Editing a nanobody against an 8-oxo-dGTP diphosphatase

The starting design is a 121-residue nanobody that sits on an 8-oxo-dGTP diphosphatase from Planctomycetia, holding it mainly through CDR2 and CDR3. All structures here are models, and every statement about binding comes from a prediction, not a measurement.

Target: MSEIKKIAIAVVEDNGRFLVGPRCSDDPLNGLNEFPGGKVEPGETVVAAAIRECNEEAGIEVRAVGFYPMTIHHYDHVSVELNFIACVPAGESELQNEFRWIERELLAEYAFPEGNAEILATLANQTTPKPLF

Starting nanobody: QVQLQESGGGLVQAGGSLRLSCAASRSLFNFLSMNWYRQPPGMQRELVATITDSGTINYADSVKGRFTISRDRARNTVYLQMNSLKPEDTGVYYCNALDLIGNGGDPRHYWGQGTQVTVSS

Predicted starting complex, target first:
């Protein structure tokens, strides 16, 4: 039996633009761009976590509208599940922590961690997220 | 940066006991798992024991019932209690932490420098 750790990533889209901000960290990913996201807390759904992380990290309220393809990584006795939640803005907000909107076509010109390669390819291919039901 | 520092290795007679310690520079709550590996002379490094963030524990078959992994979250320390030691337990023991960096699921292993365990017959 593998323990599963769930990560929720909010892919927030507004008129063909995506919400992205620079990573501030003490690891090799410092200064690279990423989507809002983080660990799913006990008793929390992946959708709720994506919405919460948007508010905490970027200061924006969002509504979830779908799912992009999920990814699972396996490491001995732990599996990591990456959940990409398609979101849209749900009201006016003042963005925080240098988050800003980047056009779909320009995403490839920005530096992202290698672990984002699959979601960036998905967005570049204009893949439609699976709707919530 | 994550730093791991092992201690507690040494020379011990077969049937004896040792307790290894691994102090982490960050809270253990931040890692997916903490692990002990060993490298016997002339062999590849092998996983000995794992404790996950939730507390799930796994052992290699060769050490089950003799070794016990535990942690002290307040001291950011992981332990390996090794009882009923055999000459084949001889090797360099490494502490290892597995973590994710970034929201894209990038895995990173952090390694200690290793501590020598020698079990004499």
């Amino acid at each position: 039996m593998s323990e599963i750790k769930k990560i929720a990533i909010a892919v927030v889209e507004d008129n063909g633009r995506f919400l992205v901000g620079p990573r501030c960290s003490d690891d090799p990913l410092n200064g690279l761009n990423e989507f809002p996201g983080g660990k799913v807390e006990p008793g929390e759904t992946v959708v709720a976590a994506a919405i919460r992380e948007c508010n905490e990290e970027a200061g924006i309220e969002v509504r979830a509208v779908g799912f992009y393809p999920m990814t699972i990584h396996h490491y001995d006795h732990v599996s990591v599940e990456l959940n990409f939640i398609a979101c849209v803005p749900a009201g006016e907000s003042e963005l925080q922590n240098e988050f800003r909107w980047i056009e779909r076509e320009l995403l490839a010109e920005y530096a992202f961690p290698e672990g984002n390669a699959e979601i960036l390819a998905t967005l570049a291919n204009q893949t439609t997220p699976k709707p919530l039901f | 940066q994550v730093q791991l520092q092992e201690s507690g290795g040494g020379l011990v007679q077969a049937g004896g006991s040792l307790r290894l310690s691994c102090a982490a520079s960050r809270s253990l709550f931040n890692f997916l798992s903490m692990n002990w590996y060993r490298q016997p002379p002339g062999m590849q490094r092998e996983l000995v024991a794992t404790i996950t963030d939730s507390g799930t524990i796994n052992y290699a078959d060769s050490v089950k019932g003799r070794f016990t992994i535990s942690r002290d979250r307040a001291r950011n320390t992981v332990y390996l209690q090794m009882n009923s030691l055999k000459p084949e337990d001889t090797g360099v023991y490494y502490c290892n932490a597995l973590d994710l960096i970034g929201n894209g699921g990038d895995p990173r292993h952090y390694w200690g420098q290793g501590t020598q365990v020698t079990v004499s017959s």

Numbering runs sequentially along each chain, not by an antibody scheme. In CDR2, Thr52 and Ser54 hydrogen-bond to target Glu3, Asp53 forms a salt bridge with target Lys5, and Thr50 and Asn58 rest against target His77. CDR1's Leu32 lies on target Lys5 and Val78. CDR3 lays Leu100 on target Ile7 and Val80, while its Asn103 hydrogen-bonds to target Glu34, Phe35 and Gly37. Each variant is built on the best design so far, the incumbent, and compared with it.

G104P/G105A/D106N brings a large predicted loss. The model finds no reliable pose, so explanations rest on the old contacts. The nanobody's two glycines only graze the target near Leu82, and its Asp106 hydrogen-bonds to the backbone of target Gly115. Glycine permits turns that other residues resist, so the loop may lose its shape.

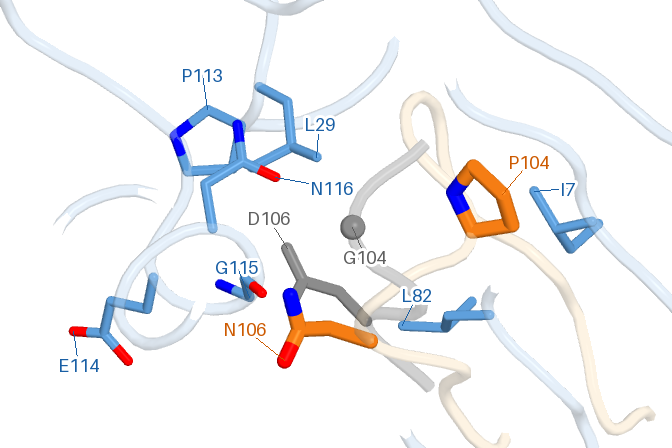
G104P and D106N, laid onto the earlier pose near target Leu82, Pro113 and Gly115, with old side chains gray, new ones orange and target residues blue. Only one of the repeated predictions is pictured each time, with dashes for its possible hydrogen bonds; only those that persist from model to model count as bonds in the text.

With T52K/R108V, computed binding goes down sharply, and no convincing pose emerges. The nanobody's Thr52 had fitted against target Glu3 and Val78, and its Arg108 against Pro28. Lysine complements glutamate in charge but may be too long here, while valine may fall short of the proline.

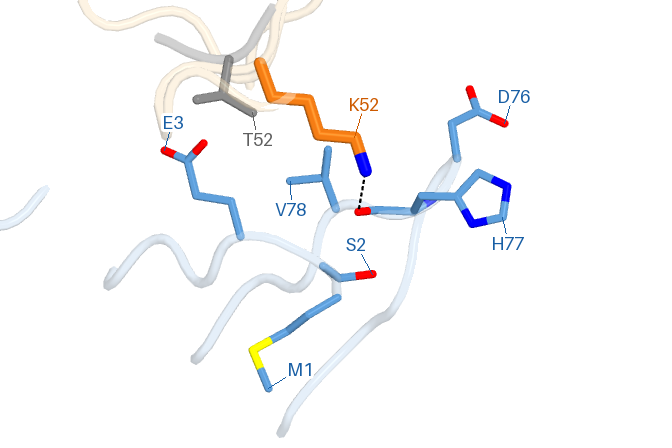
T52K with target Glu3, His77 and Val78.

G104E/G105L ranks far worse. The glycines had little contact to lose, yet the complex cannot be placed with confidence. A charge and a bulky side chain probably crowd or distort this part of CDR3.

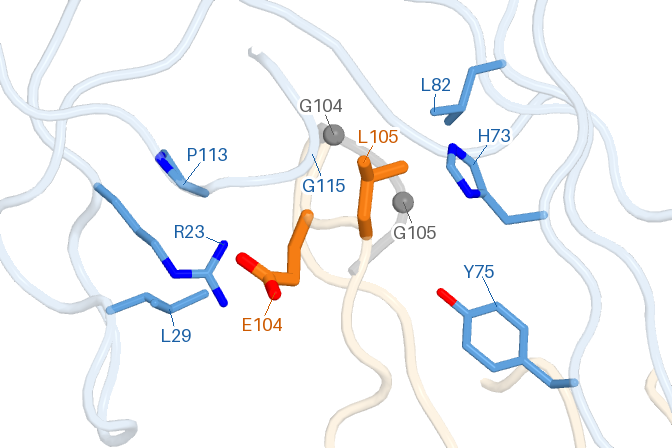
G104E and G105L with target His73, Tyr75, Leu82 and Gly115.

Predicted affinity falls steeply for S54R/G102I. Nanobody Ser54 had bonded to target Glu3 through both backbone and hydroxyl, and Gly102 had brushed target Arg23, Leu29 and Glu34. Either larger replacement could spoil a close fit, and there is no dependable pose to tell them apart.

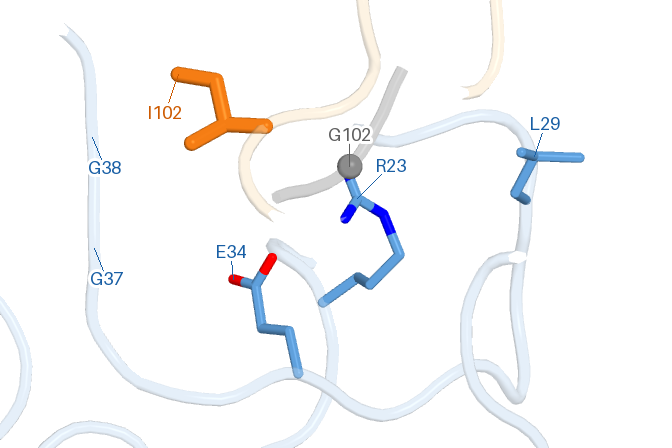
G102I with target Arg23, Leu29 and Glu34.

L98Q/N103D gives a large predicted loss, again with an uncertain pose. Nanobody Leu98 had only skimmed target Tyr75, whereas Asn103 had bonded to the backbone of target Phe35 and Gly37. Aspartate keeps asparagine's shape but cannot donate side-chain hydrogen bonds, and its charge would sit near target Glu34, making it the likelier cause.

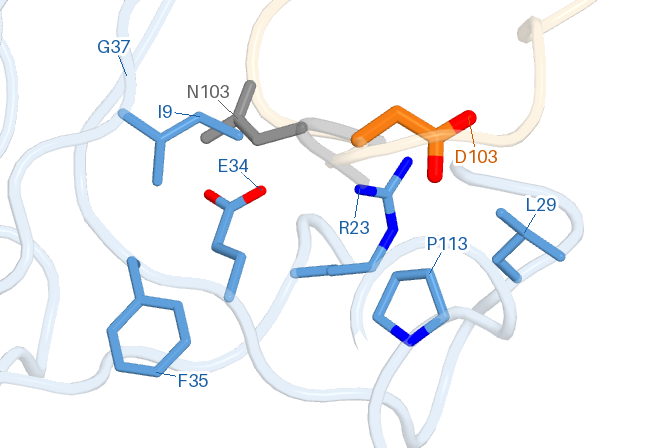
N103D with target Glu34, Phe35 and Gly37.

For G102R/N103Y, computed binding drops a long way. No trustworthy pose results. Two large side chains replace small ones beside target Glu34, and tyrosine is unlikely to reproduce the hydrogen bonds of the nanobody's Asn103.

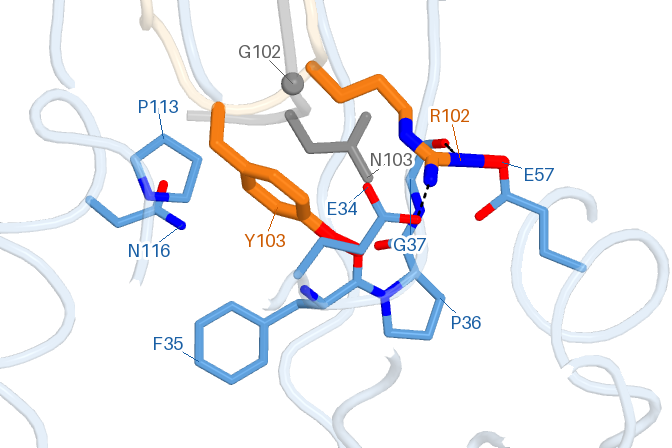
N103Y and G102R with target Glu34, Phe35, Gly37 and Glu57.

I101L/P107V produces a large predicted gain and becomes the incumbent. Leu101 lies against target Asp27 and Leu29, as isoleucine did, and Val107 takes over proline's contact with target Tyr75. Elsewhere, nanobody Thr56 gains a hydrogen bond to target Glu3. The edited residues keep their partners, so contacts explain little; a better hydrophobic fit or a less constrained loop is plausible.

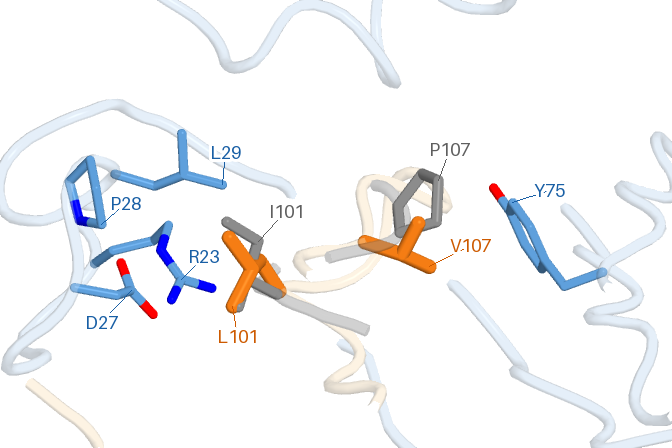
I101L and P107V with target Asp27, Leu29 and Tyr75.

F29S/N58Y/L98F ranks better, and all three edits are carried forward. Tyr58 keeps the contact with target His77 and adds a hydrogen bond to the backbone of target Met1. Phe98 spans target Tyr75 and Val78, where leucine had reached only Tyr75. Ser29, like its predecessor, hardly meets target Lys39, and the nanobody's Thr56 bond disappears. The broader aromatic surfaces may be what helps, though no edit is isolated.

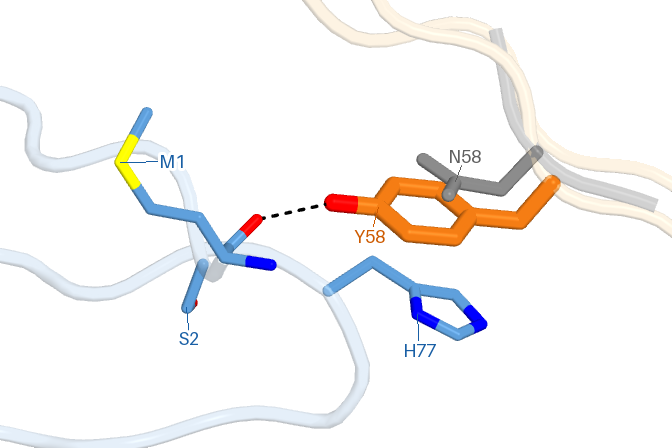
N58Y with target Met1, Ser2 and His77.

Predicted affinity falls heavily with S29F/L32V. The restored Phe29 makes no lasting contact. Nanobody Leu32 had covered target Lys5, Val78 and Val80, but the shorter valine reaches only Val78. Backbone hydrogen bonds from nanobody Gln1 to target Asp26 and from Ser54 to target Glu3 also go. Since earlier incumbents carried Phe29, the lost reach at position 32 is the stronger suspect.

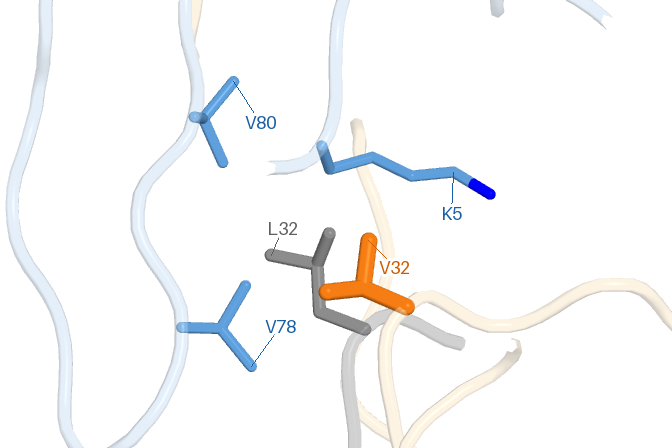
L32V with target Lys5, Val78 and Val80.

Y58D/G104A/G105F ranks much worse. Asp58 gives up both of tyrosine's target partners, Met1 and His77. Ala104 makes no stable contact, while Phe105 leans on target Gly115. Nanobody Leu32 leaves target Val78 and picks up Lys39, Gln1 loses target Asp26, and framework Asn35 and Leu47 meet target His77. These scattered changes suggest that the whole nanobody shifts, so new contacts need not mean a better fit.

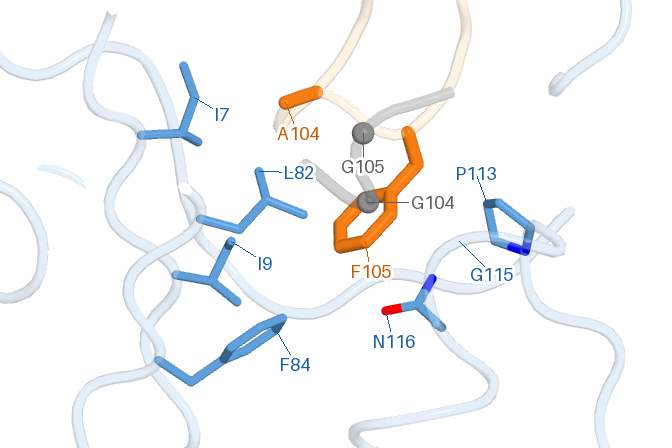
G105F and G104A with target Leu82, Pro113 and Gly115.

T52I/F98Y results in a large predicted loss. Ile52 has no hydroxyl to offer target Glu3 and settles against target His77 instead. Nanobody Ser54 loses its backbone bond to Glu3 and Gln1 loses one to target Asp26, although Thr56 bonds to Glu3 again. Tyr98 keeps target Tyr75 and bonds to Asp76 but leaves Val78. Both edits give up an established contact, and either could be costly.

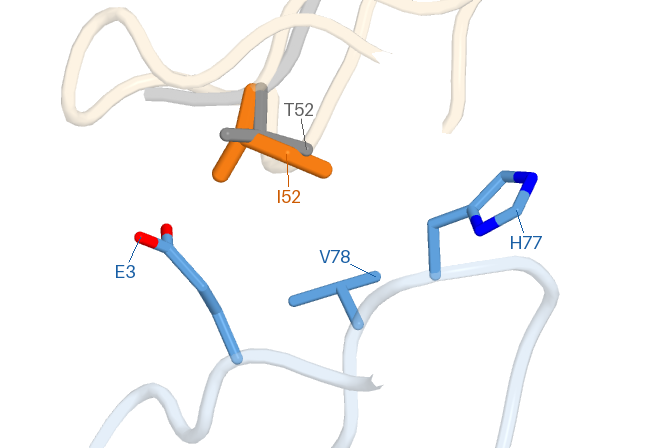
T52I with target Glu3, His77 and Val78.

F31L/I57T leaves predicted affinity about unchanged, and the incumbent stays. Neither original residue holds the target steadily. Leu31 only grazes target Lys39 and Thr57 finds no partner, consistent with both positions being peripheral.

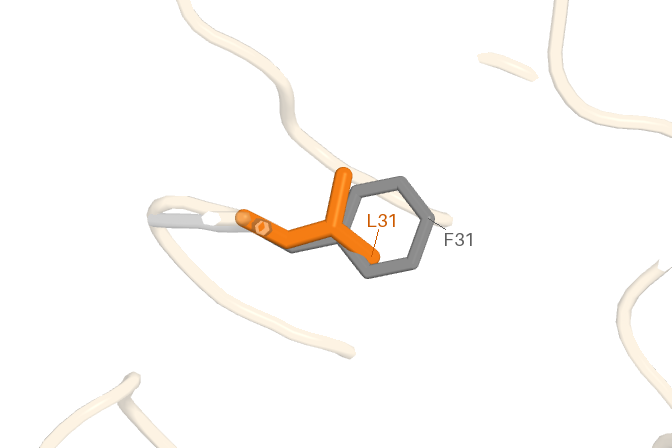
F31L, with no target residue close enough to be drawn.

Computed binding goes far down with Y58N/L100M/L101H. Asn58 retains target His77 but loses the Met1 bond, while Met100 keeps leucine's contacts with target Ile7 and Val80. His101 abandons target Asp27 and Leu29 to hydrogen-bond with Arg23. CDR3 rearranges its contacts: Asp106 trades target Leu29 and Gly115 for a salt bridge with Arg23, and Gly104 bonds to the backbone of target Gly115 and Asn116. The new polar bonds apparently fail to repay what is lost, including the hydrophobic cover over Leu29.

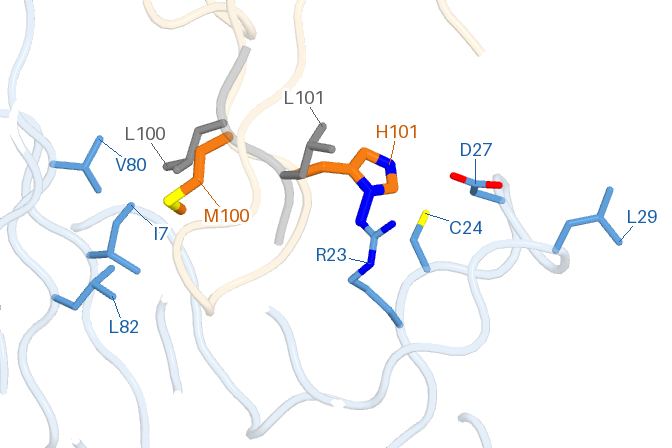
L101H and L100M with target Ile7, Arg23, Leu29 and Val80.

F31L/D99L yields a predicted gain and takes over as the incumbent. Leu31 just brushes target Lys5, and position 99 has no steady target contact before or after. Elsewhere, the backbone of nanobody Ser29 bonds to target Lys39, and Asp106 comes against target Pro113. Because F31L made no difference alongside I57T, D99L may be responsible, perhaps by adjusting the loops, but it is never tested alone.

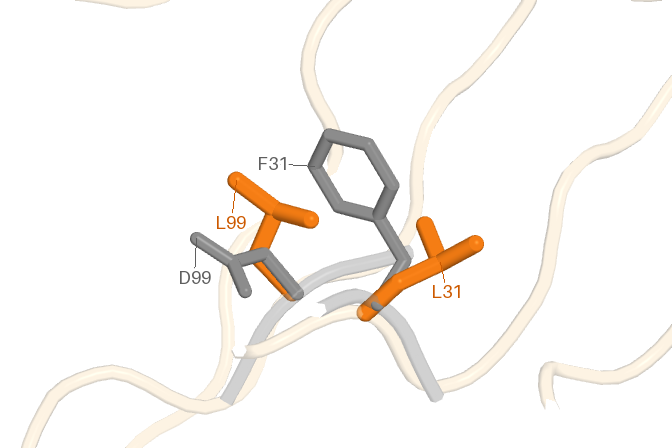
F31L and D99L, with no target residue near enough to be drawn.

L31V/F98Y ranks far worse. Val31 skims target Lys5 much as leucine did. Tyr98 again keeps target Tyr75 and loses Val78, while nanobody Gly105 gains a backbone bond to Tyr75. Both variants containing F98Y lose that Val78 contact and suffer large predicted losses, suggesting that the added hydroxyl displaces the ring from a hydrophobic seat.

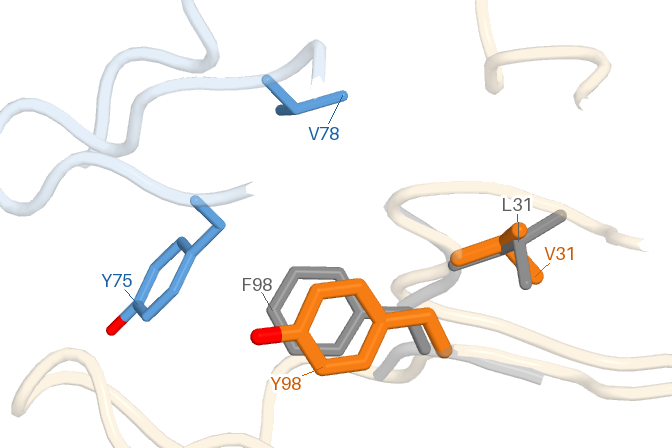
F98Y and L31V with target Tyr75 and Val78.

The best design overall is the last incumbent, which carries F29S/F31L/N58Y/L98F/D99L/I101L/P107V. It ranks far better than the start, and its modelled interface is confident.

Final nanobody: QVQLQESGGGLVQAGGSLRLSCAASRSLSNLLSMNWYRQPPGMQRELVATITDSGTIYYADSVKGRFTISRDRARNTVYLQMNSLKPEDTGVYYCNAFLLLGNGGDVRHYWGQGTQVTVSS

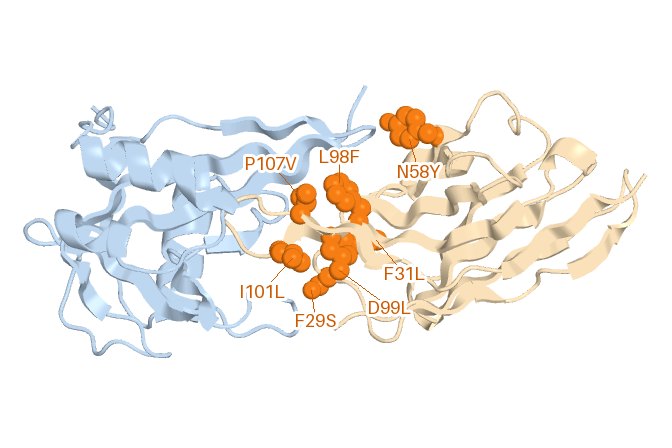
The final complex, with the target pale blue, the nanobody pale orange and side chains that differ from the start as orange spheres.

The predictions favor a binder that covers this target's hydrophobic patches with well-sized nonpolar side chains. That means leucine at 32 over target Lys5, Val78 and Val80, phenylalanine at 98 over Tyr75 and Val78, leucine at 100 over Ile7 and Val80, leucine at 101 over Asp27 and Leu29, and valine at 107 against Tyr75. Tyrosine at 58 suits target His77 and the Met1 backbone.

They also favor compact polar residues at the hydrogen-bonding sites: Thr52 and Ser54 for target Glu3, Asp53 for Lys5, Asn103 for Glu34, Phe35 and Gly37, and Asp106 for Gly115. The binder's glycines at 102, 104 and 105 are best kept despite their faint contacts, since every variant replacing one ranks far worse. Edits always came in groups, so the cautions are inferences: avoid bulk or added charge from 102 to 105, larger side chains at 52 and 54, a shorter one at 32, and polar groups at 98 and 101.